# Side-chain preferences of a minibinder against a Hyphomicrobium copper-binding protein

The target was a copper-binding protein from Hyphomicrobium sp., and the sequence studied may represent a single domain. Its binding site comprised several β-strands and their neighbouring loops, which offered a mixture of hydrophobic, polar and charged side chains. All structures and outcomes described here were computed, and none was measured.

Target sequence: MPPTHRQLWKRRASAAFVLICASLPATVLAHSAGKGPNGGVEVVTADNKHLELVSKQGQIIVYIADAKHEPISTSGGSGRAIVQKDGKTVTIDLVPTEPNLLNGKSETPLVKGTRVVVSATLAGGIAIQSRFVIP

Starting 76-residue minibinder: MSEALRKFKEAVEKQGSKVRKELSLDEAAEIFKMQRRVAEENGVPIKKRKLSPDLESDGFIFEAEVSDEVRAYLEQ

A model of the two together, with the target as the first chain:
């Protein structure tokens, strides 16, 4: 080991101790499959969009927001909810309602344990997919 | 004037530049489309809006800031 970079190595080693301790983001494992701000079930996509599924009598609503819960416009977008219960599959078309809703008609209530896959396209061709289990 | 726009006009007259009212999804959608159209026609940004579910009814909680341009449209 040449002696000309001995002092640089020692200084970098000291900085590495501090950076290692500061680089532990302990909260990354806490996935946000939980209650959303509109009383529905919320999931977070890989690109940090917050999607919240609300099931009301006769309707299914998907709210789309960013990581700060600020609304992301659904204008010019569309989507589909694929509803799966007891081996049966129903597809519900989702249409946009301003400011940040995709909504469709659900002829039957979505009961606990029902699985829903939402596939959506926003303006500009931005694709979103998320999976929900009705609580 | 549609029933949705009439309801919105009455709410604006009572509440001013910030309106909160329970509406159906279709009524809210019609009002929000009008607000977008008015903003686009006047070259101004759309004011803040929110549409939340009312968990105790089939309706939605409609919230909107009302621009001078929208107010003028409603008074035609």
């Amino acid at each position: 080991m040449p002696p000309t970079h001995r002092q640089l190595w020692k200084r970098r080693a000291s900085a590495a101790f501090v950076l290692i301790c500061a680089s532990l983001p302990a909260t990354v494992l806490a996935h946000s499959a939980g209650k959303g701000p509109n009383g529905g079930v919320e999931v977070v996509t890989a690109d940090n969009k917050h999607l919240e599924l609300v099931s009301k009598q006769g309707q299914i609503i998907v709210y789309i927001a960013d990581a700060k819960h600020e609304p992301i416009s659904t204008s010019g977008g569309s989507g589909r909810a694929i509803v799966q219960k007891d081996g049966k599959t129903v597809t519900i078309d989702l249409v946009p309602t301003e400011p940040n809703l995709l909504n469709g008609k659900s002829e039957t209530p979505l009961v606990k344990g029902t699985r829903v896959v939402v596939s959506a396209t926003l303006a500009g061709g931005i694709a979103i997919q998320s999976r929900f289990v009705i609580p | 004037m549609s029933e949705a726009l009439r309801k919105f006009k009455e709410a604006v007259e009572k509440q001013g530049s910030k309106v909160r009212k329970e509406l159906s999804l279709d009524e809210a959608a019609e009002i929000f489309k009008m607000q977008r159209r008015v903003a686009e026609e006047n070259g101004v940004p759309i004011k803040k809006r929110k549409l939340s579910p009312d968990l105790e009814s089939d309706g939605f909680i409609f919230e909107a800031e009302v621009s001078d341009e929208v107010r003028a449209y409603l008074e035609q």

The binder faced the site with its second helix, its second and third strands and the loop between those strands. Each variant was made from, and compared with, the best design up to that point, called the template. Swaps always refer to binder residues.

## 1. F32K

F32, in the second helix, packed against target E98 and P99. Introducing lysine was predicted to weaken binding greatly. No reliable complex emerged, which suggested that a nearby acid could not compensate for the loss of a broad, nonpolar ring.

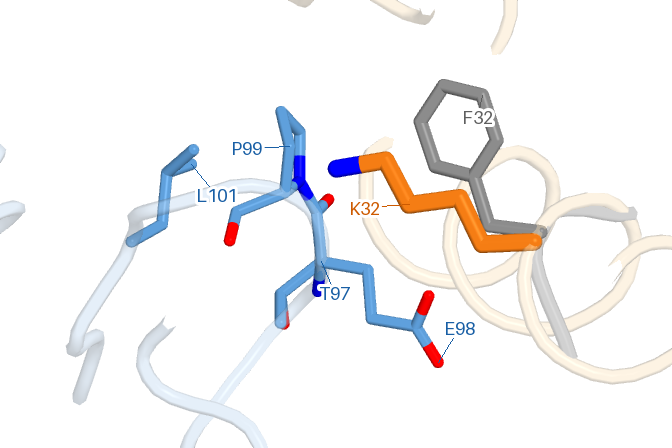
F32K is overlaid on the earlier design's pose near target T97, E98, P99 and L101, with the old side chain gray, the new one orange and target residues blue. Only one of the repeated predictions is pictured each time, with dashes for its possible hydrogen bonds; only those that persist from model to model count as bonds in the text.

## 2. K50G

K50, in the second strand, only grazed target P99. With glycine in place, predicted binding was weaker than for the template. The faint contact persisted, but binder L25, G59 and F60 lost contacts with target T97, K56 and Q59, respectively. Glycine favors strands poorly and may have loosened this one.

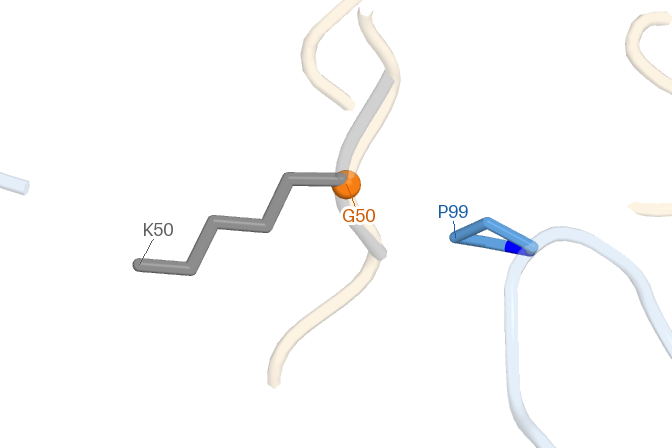
K50G is shown beside target P99.

## 3. R49Q

R49, also in the second strand, packed against target E98 and formed a salt bridge with it. Predicted affinity was sharply diminished by R49Q. The variant could not be placed with confidence, probably because the shorter, neutral glutamine could not replace the charge pair.

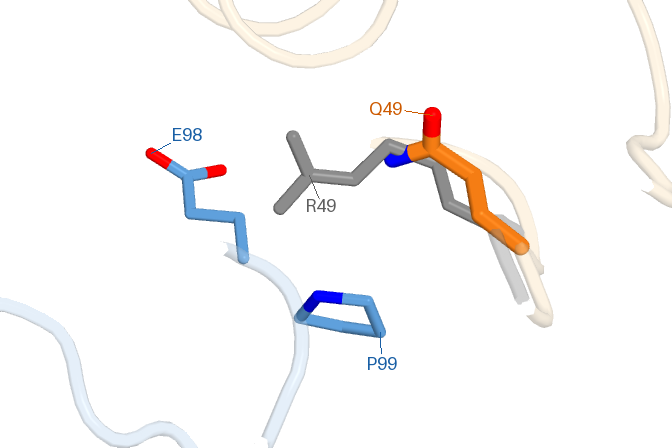
R49Q is shown with target E98 and P99.

## 4. K50R

Arginine next replaced K50 and its marginal contact with target P99. This variant showed improved binding in the prediction and became the template. R50 brushed target P37, N38 and P99, while binder P53 lost its packing on target V54 and binder G59 its hydrogen bond to target K56. The broader guanidinium group may have suited these loops, although such light contacts offered only a partial explanation.

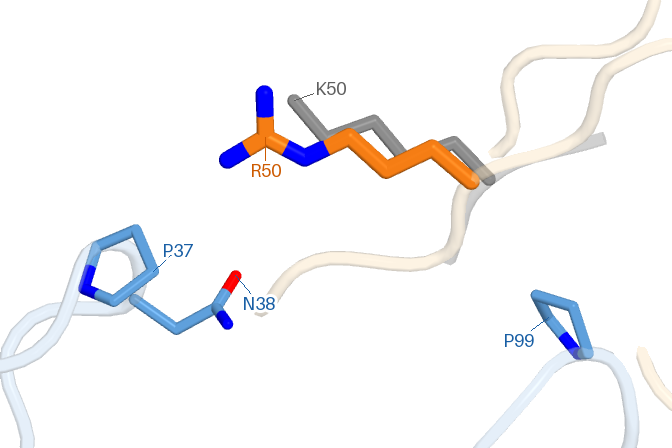
K50R is shown with target P37, N38 and P99.

## 5. L23Y+S24T+A29S

L23, in the first strand, and S24, in the following loop, had no consistent target contact, while A29 in the second helix grazed target T97. Together, the swaps were predicted to weaken affinity severely. Contacts at these positions were unchanged, and binder G59 regained its backbone hydrogen bond to target K56. The interface thus did not explain the loss; disturbed packing within the binder was one possibility.

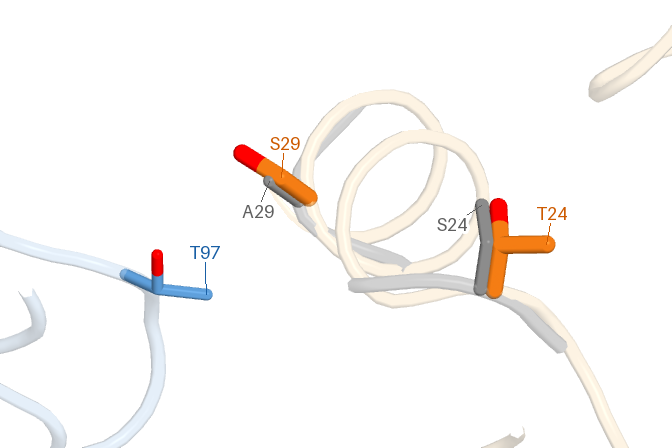
A29S and S24T are shown with target T97.

## 6. K21E+A29S+F62L

A29, lightly touching target T97, was swapped again, now with K21 and F62, strand residues that made no stable target contact. The combination appeared to help predicted binding, and all three swaps entered the template. No new contact accounted for the gain, and no single swap could be credited. Since A29S occurred in both combinations, the preceding loss more probably involved L23Y or S24T.

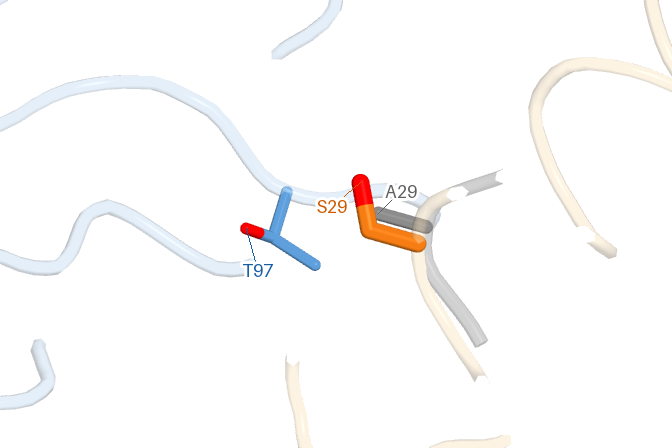
A29S is shown beside target T97.

## 7. L25S

L25, in the second helix, packed against target Q59 and N103. Introducing serine was expected to weaken binding greatly. No credible pose was obtained. Leucine probably covered these polar residues with a nonpolar bulk that serine lacked, and may also have supported the binder's fold.

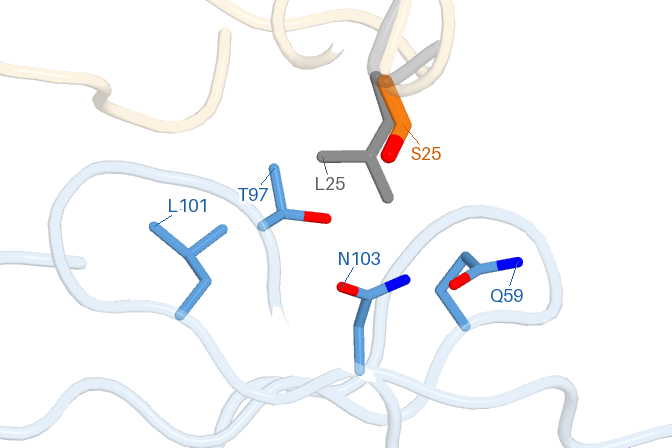
L25S is overlaid on the earlier design's pose near target Q59, T97, L101 and N103.

## 8. K33Y+D58S+G59V

Helix residue K33 grazed target E98; in the loop, D58 packed against target Q57 and G59 grazed target K56. With the three swaps in place, modelled binding was weaker than for the template. Y33 still skimmed E98, S58 only brushed K56 and Q57, and V59 made a backbone hydrogen bond to K56. Binder L25 shifted from target Q59 to T97, and binder F60 lost its packing on K56. A branched valine may have strained the loop, but its effect was not isolated.

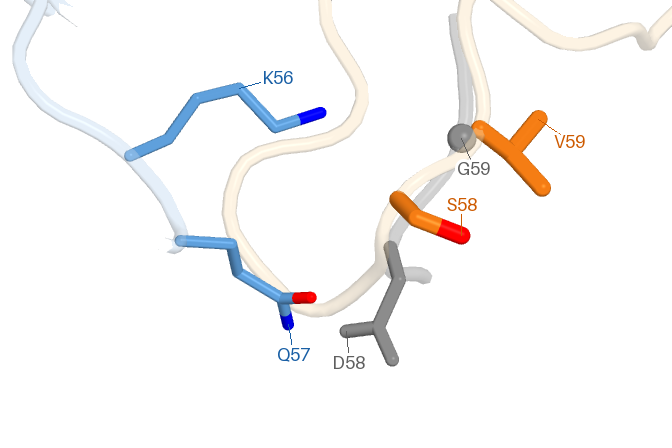
D58S and G59V are shown with target K56 and Q57.

## 9. D58A

D58, which rested on target Q57, was then changed alone. Predicted affinity was retained, and the template was kept. A58 and binder G59 formed backbone hydrogen bonds to target K56, while binder L25 moved from target Q59 to T97 and binder F60 from K56 to Q59. The aspartate seemed dispensable, perhaps because this loop bound mainly through its backbone.

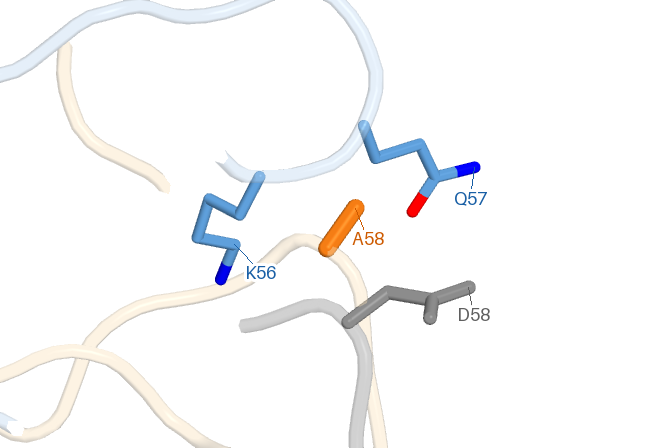
D58A is shown with target K56 and Q57.

## 10. F60G

F60, in the third strand, packed against target K56 and I61. The F60G variant showed greatly reduced binding in the prediction. Its pose was uncertain. Removing the ring presumably uncovered the isoleucine and the lysine's aliphatic stem, and made the strand more flexible.

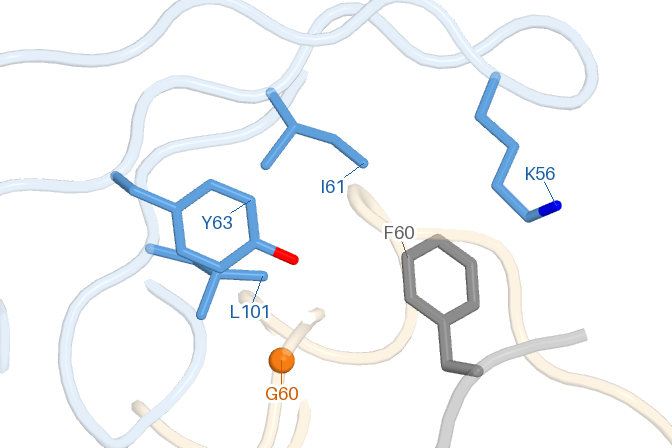
F60G is overlaid on the earlier design's pose near target K56, I61, Y63 and L101.

## 11. R36L

R36, in the second helix, packed against target E98 and supplied a second salt bridge to it. Leucine was predicted to weaken affinity markedly. L36 made only glancing contact with target S75 and E98. Taken with R49Q, this implied that neither arginine could make up for the other.

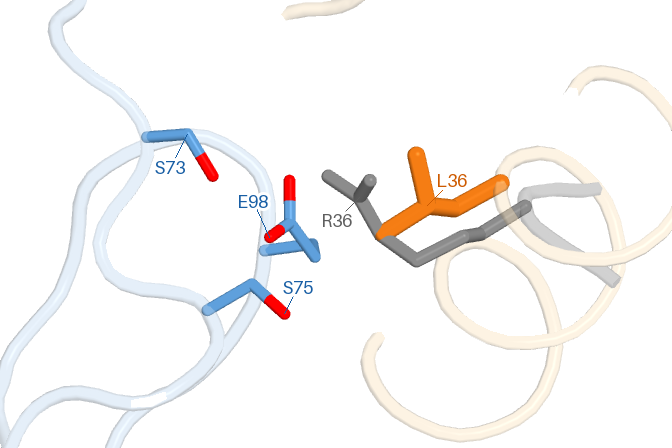
R36L is shown with target S73, S75 and E98.

## 12. P53W

P53, in the second strand, lay against target N38 and K56. Tryptophan appeared to hurt predicted binding severely. No dependable complex was found. The indole was probably too large for this position, and proline's restraint on the backbone was lost too.

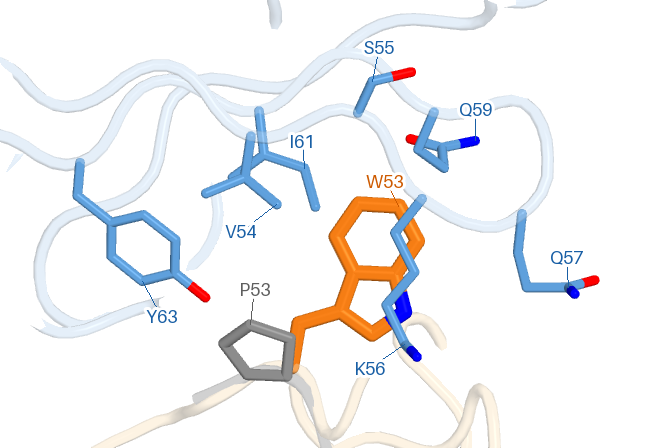
P53W is overlaid on the earlier design's pose near target V54, K56, I61 and Y63.

## 13. E63D

E63, in the binder's third strand, had no persistent target contact. Introducing aspartate was expected to leave binding about the same, and it was not adopted. D63 also stayed clear of the target. Binder L25, G59 and F60 rearranged as with D58A, and binder D58 left target Q57, suggesting that these contacts could interchange at little cost.

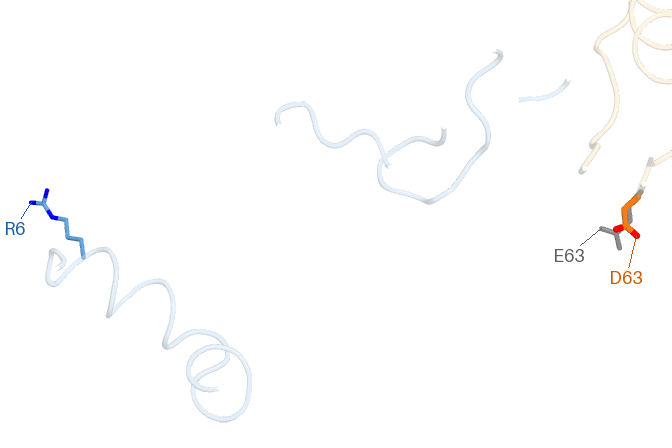
E63D is shown with target R6.

## 14. K33Q

K33 lay at the fringe of target E98. With glutamine in place, computed binding was about the same as for the template, which remained unchanged. Q33 kept the faint contact, although binder L25 lost its packing on target N103. Unlike the two arginines, this lysine apparently contributed little through its charge.

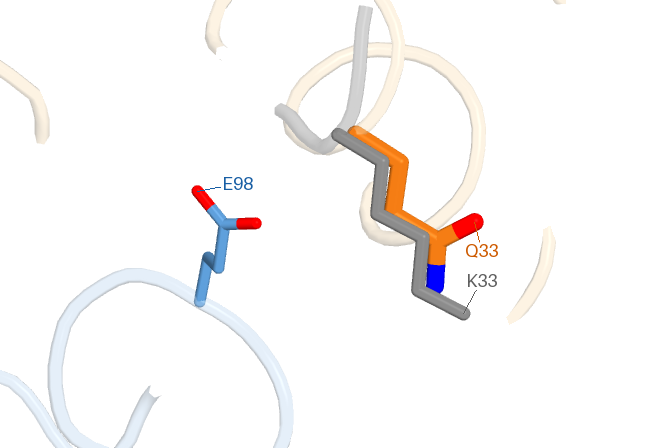
K33Q is shown beside target E98.

## 15. S57K

Loop residue S57 made a backbone hydrogen bond to target K56. Predicted affinity was retained with S57K, and the swap was not carried forward. K57 preserved the bond, while binder R49 lost a contact with target P99. A main-chain interaction would plausibly tolerate such a change of side chain.

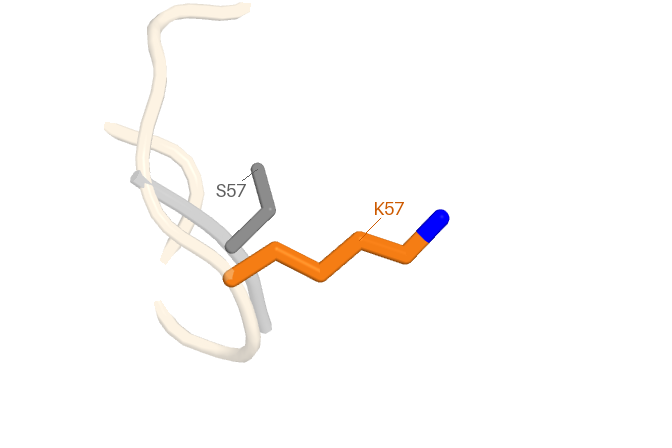
S57K is shown with no target residue close enough to be drawn.

## 16. R49H+R50N+S52Y

In the second strand, R49 packed on target E98 and P99 and paired with the former's charge. R50 brushed target P37, N38 and P99, and S52 brushed target N38 and Y63. The triple variant showed far weaker predicted binding. It could not be positioned reliably. Loss of the R49 salt bridge was a likely contributor, given R49Q, but the other swaps may have added to it.

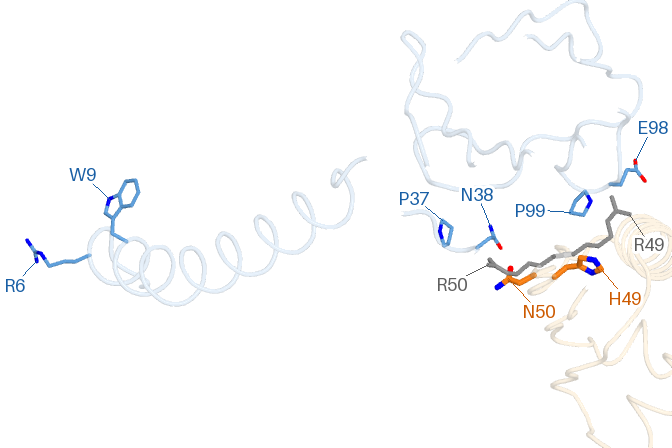
R49H and R50N are shown with target residues including P37, N38, E98 and P99.

## 17. E22V

E22, in the first strand, made no lasting contact with the target. Valine was predicted to improve affinity, and this variant became the template. V22 made no lasting contact either, so any benefit was presumably indirect, perhaps arising from valine's preference for strands.

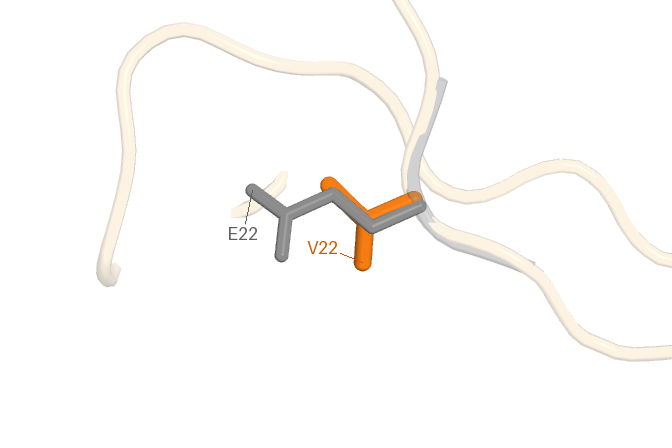
E22V is shown with no target residue near enough to be drawn.

## 18. F32M+K33Q+F60M

F32 packed against target E98 and P99, K33 grazed E98, and F60 packed against target K56 and I61. The combined swaps appeared to hurt predicted binding greatly. No trustworthy pose resulted. Because K33Q alone had been neutral, one or both methionines were probably responsible, suggesting that a flexible hydrophobic chain was a poor substitute for a flat ring.

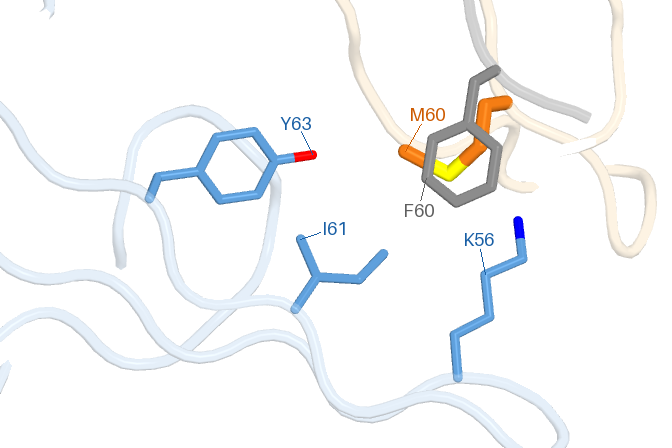
F60M is shown with target K56, I61 and Y63.

## 19. S52N

S52, in the second strand, lightly touched target N38 and Y63. Introducing asparagine was predicted to weaken binding. N52 packed against N38, and binder R50 gained a hydrogen bond to the backbone of target H69, a salt bridge with target E70 and packing on target P71. These additions did not explain the decline, though asparagine may have fitted the strand less well.

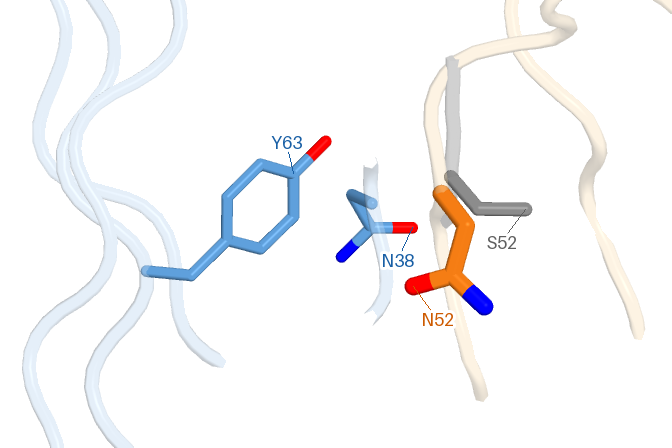
S52N is shown with target N38 and Y63.

## The final design and the preferences of the target

The best design was the template from variant 17, carrying K21E+E22V+A29S+K50R+F62L. Its modelled interface was confident, and it was predicted to bind far better than the starting design.

Final sequence: MSEALRKFKEAVEKQGSKVREVLSLDEASEIFKMQRRVAEENGVPIKKRRLSPDLESDGFILEAEVSDEVRAYLEQ

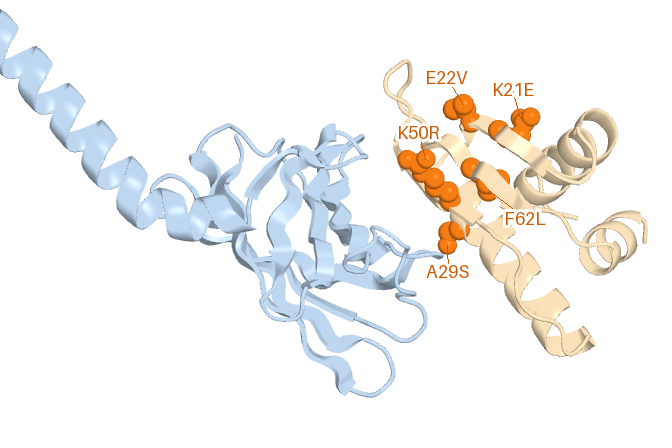
The final complex is shown with the target pale blue, the binder pale orange and the side chains that differ from the start as orange spheres.

The predictions favored two arginines, binder R36 and R49, paired with target E98. They also favored aromatic rings at binder position 32, against target E98 and P99, and position 60, against target K56 and I61. Binder L25 supplied nonpolar bulk by target Q59 and N103, and a compact proline suited position 53. Binder L51, which was never varied, packed on target L101 and made a backbone hydrogen bond to target Y63, while the backbone of binder D54 and S57 held target K56.

At the margins, arginine was preferred at binder position 50 and serine over asparagine at 52, whereas positions 33, 57, 58 and 63 tolerated the single swaps tried. The predictions argued against neutralizing the arginines at E98, shrinking or replacing the hydrophobic anchors, crowding position 53 or putting glycine in the contacting strands. With those features preserved, the predicted gains came from the rim of the interface and from positions outside it.